# Side-chain replacements in a minibinder for a putative O-methyltransferase

The target is a putative bacterial O-methyltransferase.

Target sequence: MADMTMLSDALTTYIHDHTTPEPDLFEQLRVETHAKLENPQMQVGRVEGRFLELMVKVTGARRVLEVGTFSGYSSLAMAAGLPEDGKLITCDIDPVATEIAQRYWDRSPWGHKIELRLGQAEDTLRALNGAGERFDLVFLDADKGGYVGYFELALEMLPVGGVILADNTLWSGRVLDPKSDSDRAIVRFNDHVKNEPRVEQVLLSVRDGIMFCRKLS

Starting binder sequence: SKILLRLFKFVQENESVREAYKLIRKFGKRLGFEDLRELDRNITEENLDDIIKLYMEFKREKEKQ

Backbone model:
């Protein structure tokens, strides 16, 4: 398969050299994340961050929902793609990581567009849906066991033509031989999307796999 | 942690998330903790009620100003 996500160091460097540079604030956030938080590898990479920003711009999204905030890198990247009156709602359960996120959003030109909701993701999504909130683009990057449920709630809150992006859908290759509960949850999610007639999708080989879905009905 | 989230929700009650972070950071420093990570490591189910009582004292002192 010529489209595998495994890349040599040289090709990785080449890709970075040909990806739009990010403002220094993003690197500062990356440094603090790695210095202070457990599992800093959960932060999306620079190439994926620029991809998310471009997806917001290309889709013309005005309202974005993010499930899984962590230290706020992807939130900031997507907010940078929003129009001036756009809004991103992001949710997480972890007040430690998201305290870092809030500080960096406050220092940025785009943080005024970001609203954080702390609590269980399912509760947050059900409350948003019950309040009649609607979104143009949804990014899933949270607990893998919840992905199917988040996907279903997201579909209720998107119009036809709306987008769902789900991160970690290749799961470092573990989807080919799942062993843990999280491994099986990602496989179940990928199969769920495959069998869902309301979307069309492609599993992109970007970083750890992005399931890119567009709502048909 | 889940314990810190419970304290955060108590602090937030009628505040924005941004204001709740400011309050809990100041409160944590009042208790001698460098940052929210350190507070998180030192808050437990056993001491949560005591921590909340200390927060209410902290808040009352702040509101007198």
């Amino acid at each position: 398969m010529a489209d595998m996500t495994m890349l040599s160091d040289a090709l990785t460097t080449y890709i970075h050299d040909h990806t739009t540079p990010e403002p220094d604030l993003f690197e500062q956030l990356r440094v603090e994340t790695h210095a202070k938080l457990e599992n800093p590898q959960m932060q999306v990479g620079r190439v994926e961050g620029r991809f998310l920003e471009l997806m917001v711009k290309v889709t013309g999204a005005r309202r974005v929902l993010e499930v899984g905030t962590f230290s706020g890198y992807s939130s900031l990247a997507m907010a940078a793609g929003l129009p001036e009156d756009g809004k991103l709602i992001t949710c997480d359960i972890d007040p430690v990581a998201t305290e870092i996120a809030q500080r960096y959003w406050d220092r940025s030109p785009w943080g005024h567009k970001i609203e954080l909701r702390l609590g269980q993701a399912e509760d947050t999504l059900r409350a948003l849906n019950g309040a009649g909130e609607r979104f143009d683009l949804v990014f899933l990057d949270a607990d893998k066991g919840g992905y199917v449920g988040y996907f279903e709630l997201a579909l209720e809150m998107l119009p036809v033509g709306g987008v769902i992006l789900a991160d970690n859908t290749l799961w470092s290759g573990r989807v080919l031989d799942p062993k843990s509960d999280s491994d099986r949850a990602i496989v179940r999610f990928n199969d769920h999307v495959k069998n869902e007639p309301r979307v069309e999708q492609v599993l992109l080989s970007v970083r750890d796999g992005i399931m890119f879905c567009r709502k048909l009905s | 942690s889940k314990i810190l989230l419970r304290l955060f929700k108590f602090v937030q009650e009628n505040e924005s998330v941004r204001e709740a972070y400011k309050l809990i950071r100041k409160f944590g420093k009042r208790l001698g903790f460098e940052d929210l990570r350190e507070l998180d490591r030192n808050i437990t189910e056993e001491n949560l009620d005591d921590i909340i009582k200390l927060y209410m004292e902290f808040k009352r002192e702040k509101e007198k100003q």

All structures and changes in binding described here are computed predictions, with none measured by experiment.

## 1. L5W/R37Y

The binder with L5W/R37Y is predicted to bind less avidly than the starting design, which remains the baseline. In that design, binder Leu5 in helix 1 rests against target Ile93 and Pro95. Binder Arg37 in helix 3 lies against target Lys36 and Val96 and hydrogen-bonds to the Lys36 backbone. With aromatic rings at both positions, the binder cannot be placed reliably. The rings may fit poorly, but neither replacement can be blamed individually.

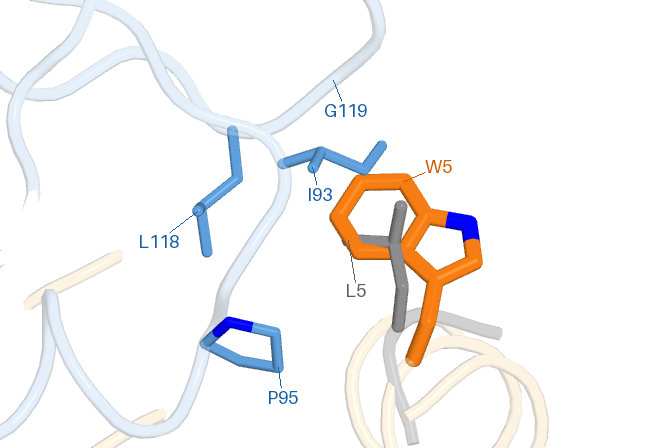
L5W near target Ile93, Pro95, Leu118 and Gly119, with the old side chain gray, the new one orange and target residues blue. The close-ups each come from a single predicted structure, whose polar contacts are dashed; some don't hold up in repeat predictions, and the text doesn't count them.

## 2. L36D

For the L36D variant, modelled binding is far weaker than the baseline's. Binder Leu36 in helix 3 leans on target Glu99. Aspartate offers less nonpolar surface and would bring a negative charge toward that glutamate, which may explain why no dependable binding arrangement emerges. Leu36 stays.

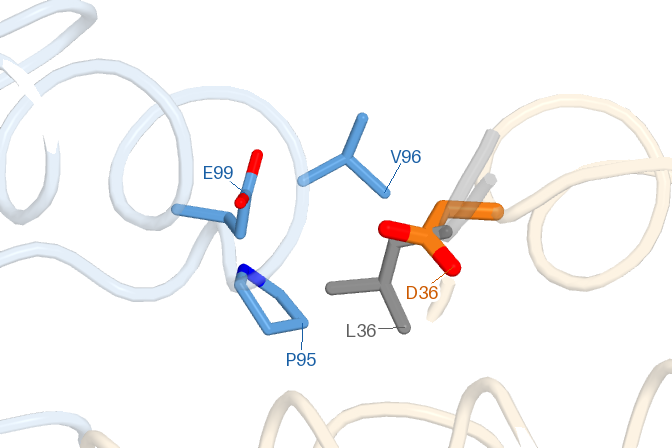
L36D with target Pro95, Val96 and Glu99.

## 3. L5G/F8Y

Variant L5G/F8Y shows a large loss in predicted affinity and is dropped. In the baseline's helix 1, Leu5 covers target Ile93 and Pro95, while Phe8 meets target Leu118. The variant's position on the target is uncertain. Glycine removes a side chain and tends to destabilize helices, and tyrosine adds a hydroxyl near a nonpolar surface, so either change could contribute.

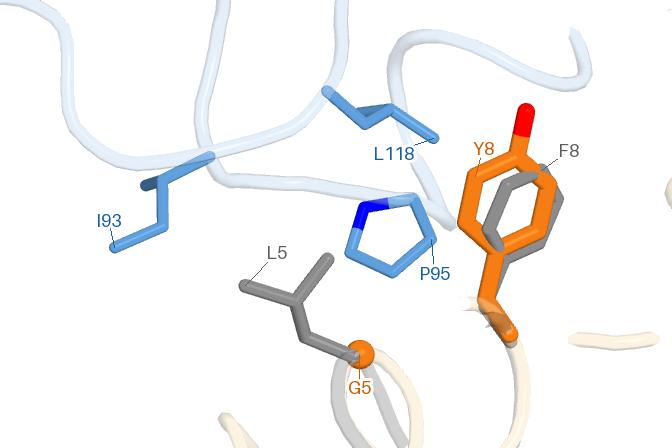
L5G/F8Y laid onto the earlier design's pose, with target Ile93, Pro95 and Leu118.

## 4. F8M

F8M is predicted to make a better binder. Where binder Phe8 contacts target Leu118, methionine reaches both Leu118 and Pro95. Its flexible, nonpolar chain plausibly follows this surface better than a rigid ring does. Helix 2 also gains packing: binder Val17 against target Leu118, binder Arg18 against target Gln102, and binder Tyr21 against target Pro95. This variant becomes the baseline.

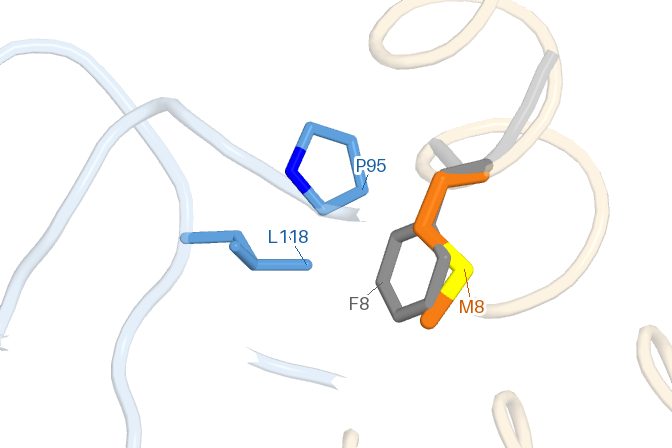
F8M with target Pro95 and Leu118.

## 5. R25K

The binder with R25K is expected to bind about as avidly as the baseline. Binder Arg25 in helix 2 lies against target Glu99 and Arg103, forming a salt bridge with the glutamate. Lysine gives up the packing on Arg103 but keeps the bridge and remains close to that arginine's like charge. The similar charge pattern probably explains the similar result, and Arg25 is retained.

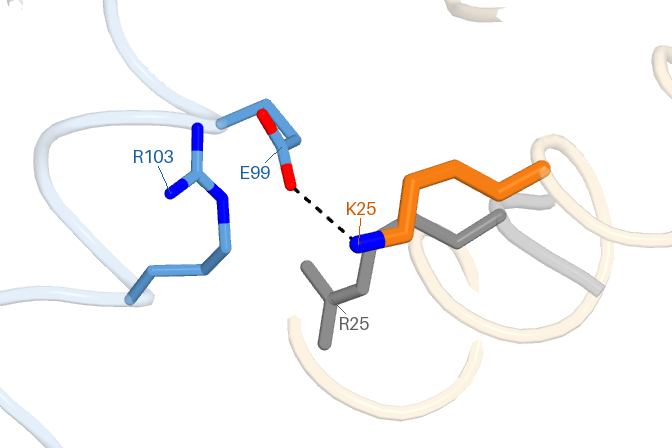
R25K with target Glu99 and Arg103.

## 6. V17S

For V17S, computed binding is roughly on par with the baseline's. Binder Val17 in helix 2 sits against Leu116 and Leu118 on a target strand, whereas serine only grazes target Gln102 and Leu116. Binder Tyr21 also loses its packing on target Pro95 and its hydrogen bond to the backbone of target Glu99. The contacts do not explain why these losses cost so little. The baseline keeps valine.

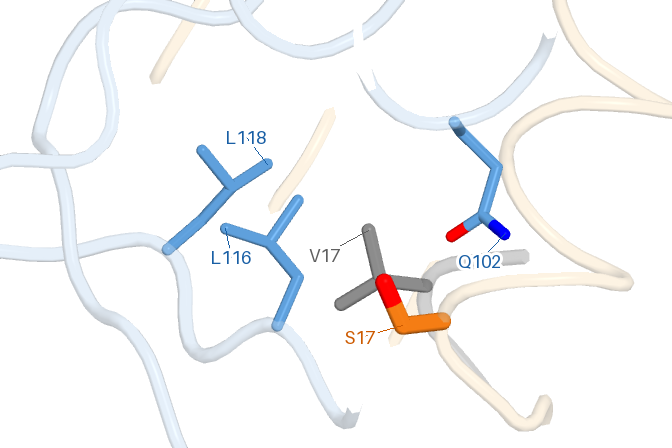
V17S with target Gln102, Leu116 and Leu118.

## 7. R18E

Variant R18E brings a steep fall in predicted affinity and is set aside. Binder Arg18 in helix 2 rests on target Gln102 and forms a salt bridge with target Asp106. Glutamate would turn that attraction into repulsion, a likely reason the variant has no well-defined placement.

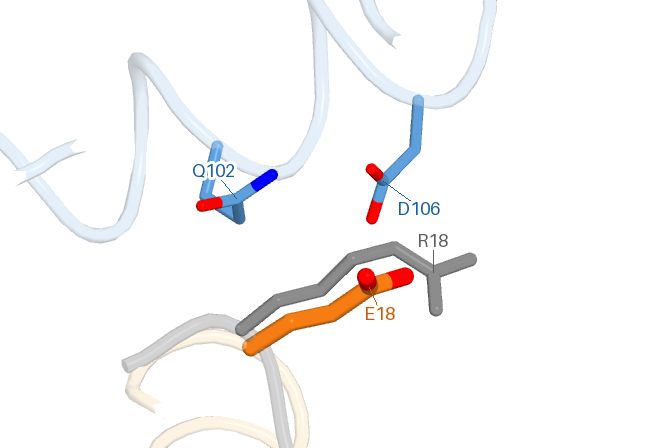
R18E with target Gln102 and Asp106.

## 8. N14E

N14E is modelled as a roughly neutral change. Neither asparagine nor glutamate at this position in binder helix 1 makes a steady contact with the target, which probably accounts for the tolerance. Binder Val17 loses its packing against target Leu118 without evident cost. The baseline is unchanged.

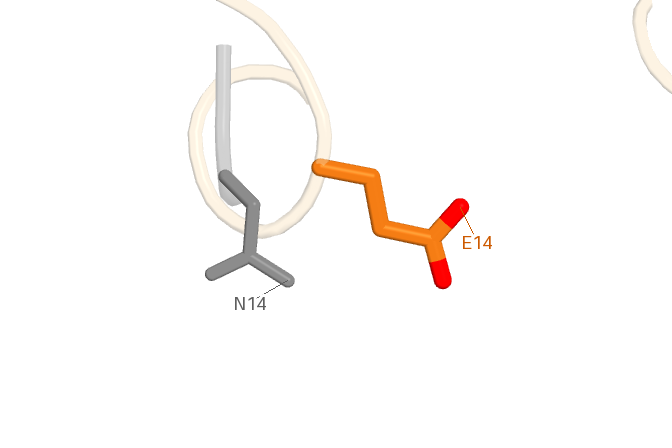
N14E, with no target residue close enough to be drawn.

## 9. R18L

The binder with R18L is predicted to bind far less avidly than the baseline. Leucine cannot reproduce the salt bridge from binder Arg18 to target Asp106, and no reliable complex emerges to show whether it reaches target Gln102. Because leucine is uncharged, the result suggests that losing arginine is costly even without added repulsion. Arg18 stays.

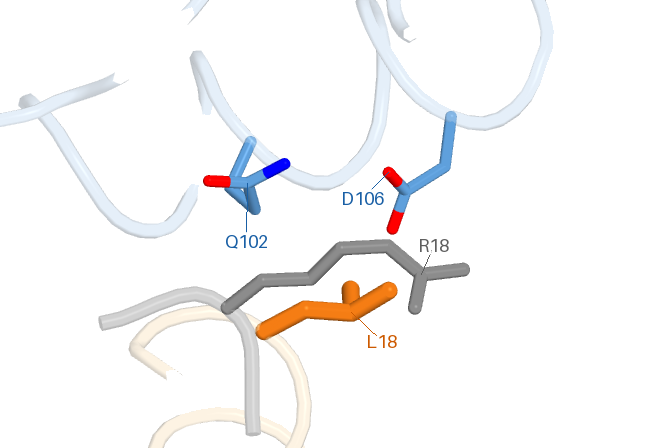
R18L with target Gln102 and Asp106.

## 10. Y21L/K29E

For Y21L/K29E, predicted binding is stronger than the baseline's, and both helix 2 replacements are carried forward. Binder Tyr21 lies against target Pro95, Thr98, Glu99 and Gln102, with hydrogen bonds to Thr98 and the backbones of Pro95 and Glu99. Leucine forgoes those bonds but still packs against Pro95, Glu99 and Gln102. Elsewhere, binder Leu36 gains contact with target Pro95, and binder Lys9 loses its hydrogen bond to the backbone of target Leu118.

Interface hydrogen bonds must repay the cost of shedding water, so simple nonpolar packing may serve well here. Binder position 29 has no steady target contact before or after, although reversing its charge could act at a distance. The gain cannot be assigned to either replacement alone.

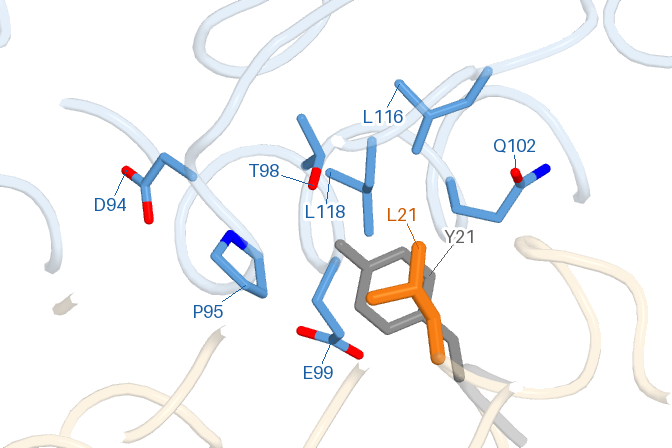
Y21L among target residues including Pro95, Thr98, Glu99 and Gln102.

## 11. R18W

Variant R18W suffers a large loss in computed affinity and is discarded. Binder Trp18 spreads over target Gln102, Arg103 and Asp106, but arginine's salt bridge to Asp106 is gone, as is the contact between binder Leu36 and target Pro95. Broader packing apparently cannot make up for the missing charge pair.

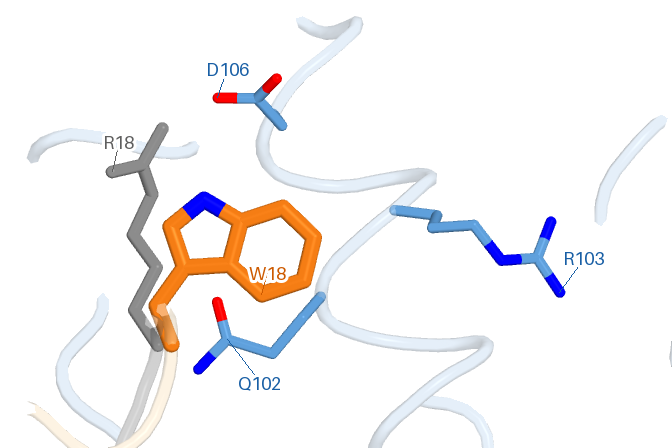
R18W with target Gln102, Arg103 and Asp106.

## 12. V17L

V17L is expected to make a worse binder, so valine stays. Leucine keeps the contacts with target Leu116 and Leu118 and adds target Arg117, while binder Leu5 also reaches Leu118. However, binder Leu21 and Leu36 both lose their packing on target Pro95. Since the smaller serine is tolerated in an earlier baseline, one reading is that extra bulk here shifts the binder away from more useful contacts.

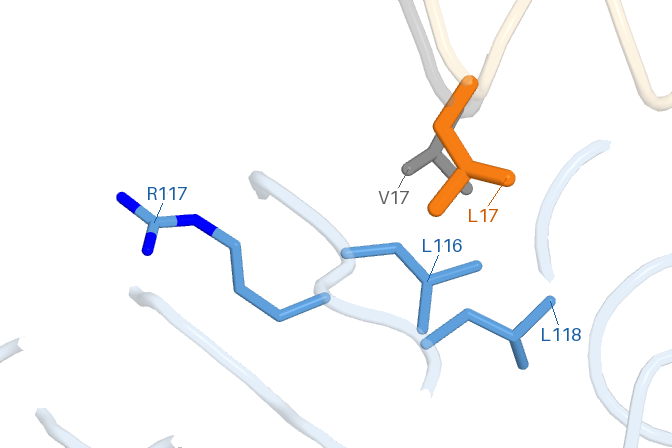
V17L with target Leu116, Arg117 and Leu118.

## 13. Q12E

The binder with Q12E is predicted to bind more avidly and becomes the baseline. Binder Gln12 in helix 1 has no steady target contact, and glutamate merely brushes target Leu118. Binder Lys9 regains its hydrogen bond to the Leu118 backbone, while binder Leu36 loses contact with target Pro95. Glutamate might help orient Lys9, about a helical turn away, but its own slight contact does not explain the gain.

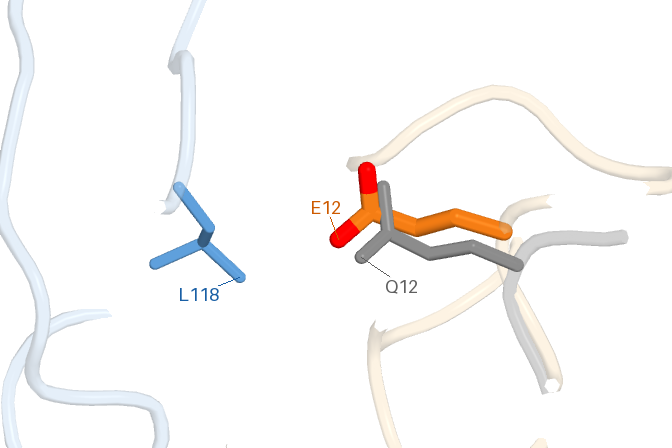
Q12E with target Leu118.

## 14. R37E

For R37E, modelled binding is weaker than the baseline's. Binder Arg37 spans target Lys36 and Val96, whereas glutamate keeps only Val96. An acid might seem a natural partner for lysine, yet no salt bridge appears. Arginine's long, flexible chain may matter more here than charge matching, and it is retained.

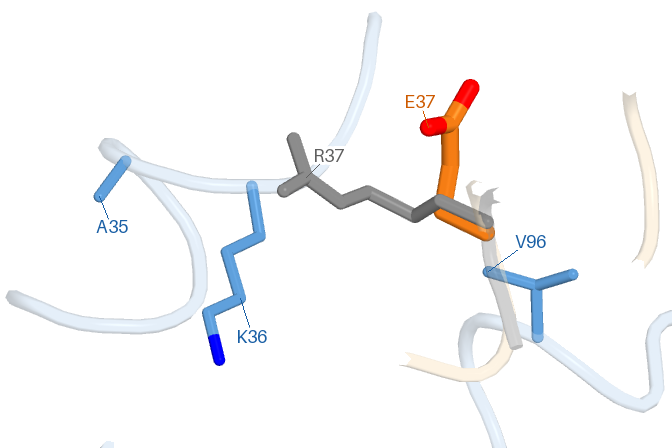
R37E with target Ala35, Lys36 and Val96.

## 15. L4I

Variant L4I shows a loss in predicted affinity and is not kept. Binder Leu4 in helix 1 packs against target Pro95, but isoleucine only skims Pro95 and neighboring Val96. Binder Leu5 gains contact with target Ile93, while binder Lys9 loses its bond to the backbone of target Leu118. Isoleucine is the same size as leucine but branches closer to the backbone, so shape is the likely cause.

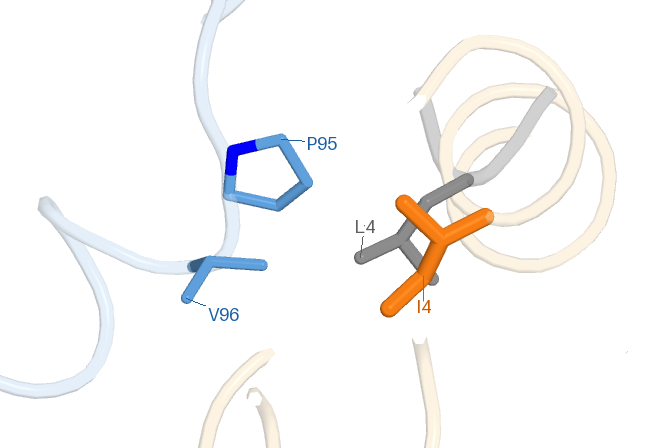
L4I with target Pro95 and Val96.

## 16. L5F

L5F is computed to be about neutral. Binder Leu5 contacts target Pro95 in this baseline, while phenylalanine instead lies against target Ile93, Leu118 and Gly119. Exchanging one nonpolar patch for another appears to be an even trade, and the baseline keeps leucine.

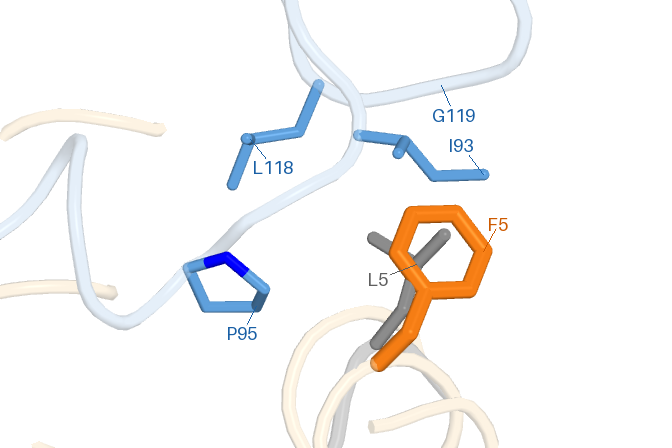
L5F with target Ile93, Pro95, Leu118 and Gly119.

## 17. L21W

The binder with L21W is expected to bind far less avidly than the baseline. Binder Leu21 fits against target Pro95, Glu99 and Gln102, whereas the tryptophan variant cannot be positioned with confidence. Tyrosine occupies this site in earlier baselines, so a ring can fit, but tryptophan's fused rings may be too large. Leu21 stays.

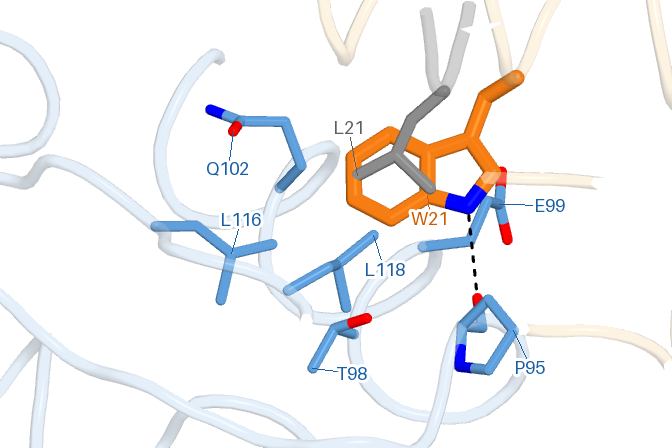
L21W among target residues including Pro95, Glu99 and Gln102.

## 18. R18Y/L21N

For R18Y/L21N, predicted binding is far weaker, and the baseline stands. Tyrosine removes the charge that pairs binder Arg18 with target Asp106. Asparagine puts a polar amide where binder Leu21 meets target Pro95, Glu99 and Gln102. No trustworthy arrangement emerges. Given the other variants at position 18, losing arginine could suffice to explain this, leaving the effect of L21N unknown.

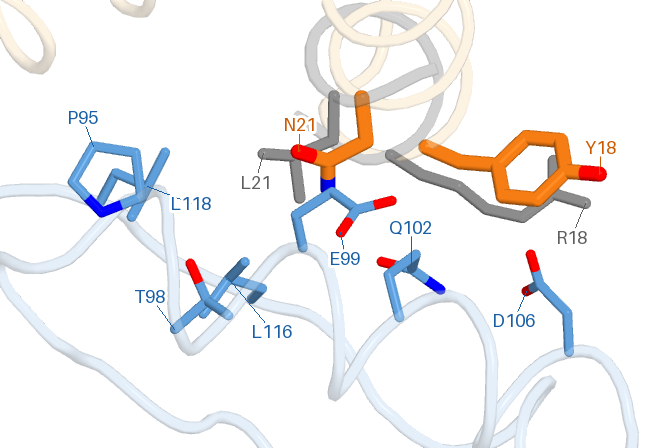
R18Y/L21N among target residues including Pro95, Glu99, Gln102 and Asp106.

## The final design and what the target favors

The best design carries F8M/Q12E/Y21L/K29E. It is predicted to bind far better than the starting design, with a confidently modelled interface.

Final binder sequence: SKILLRLMKFVEENESVREALKLIRKFGERLGFEDLRELDRNITEENLDDIIKLYMEFKREKEKQ

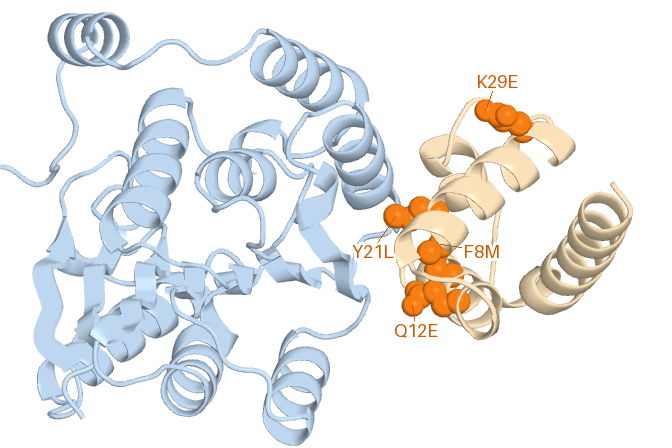
The whole final complex, with the target pale blue, the binder pale orange and side chains that differ from the start as orange spheres.

The predictions favor well-fitted nonpolar side chains over target Pro95, Leu116 and Leu118. On the binder, that means leucine at 4, methionine at 8, leucine or phenylalanine at 5, and leucine at 21, the last supported as a gain only together with Glu29. Binder position 17 does best when small, accepting valine or even polar serine.

Among polar contacts, the clearest preference is for binder Arg18 opposite target Asp106. The predictions also favor binder Glu12, with binder Lys9 bonding to the backbone of target Leu118, and accept arginine or lysine at binder position 25 beside target Glu99. In binder helix 3, they favor Leu36 against target Val96 and Glu99, and Arg37 across target Lys36 and Val96. Binder Asp40 also contacts Val96 but is never varied.

On these predictions, the binder changes to avoid are replacing Arg18, placing an acid at 36 or 37, enlarging 17, and using isoleucine at 4 or tryptophan at 21.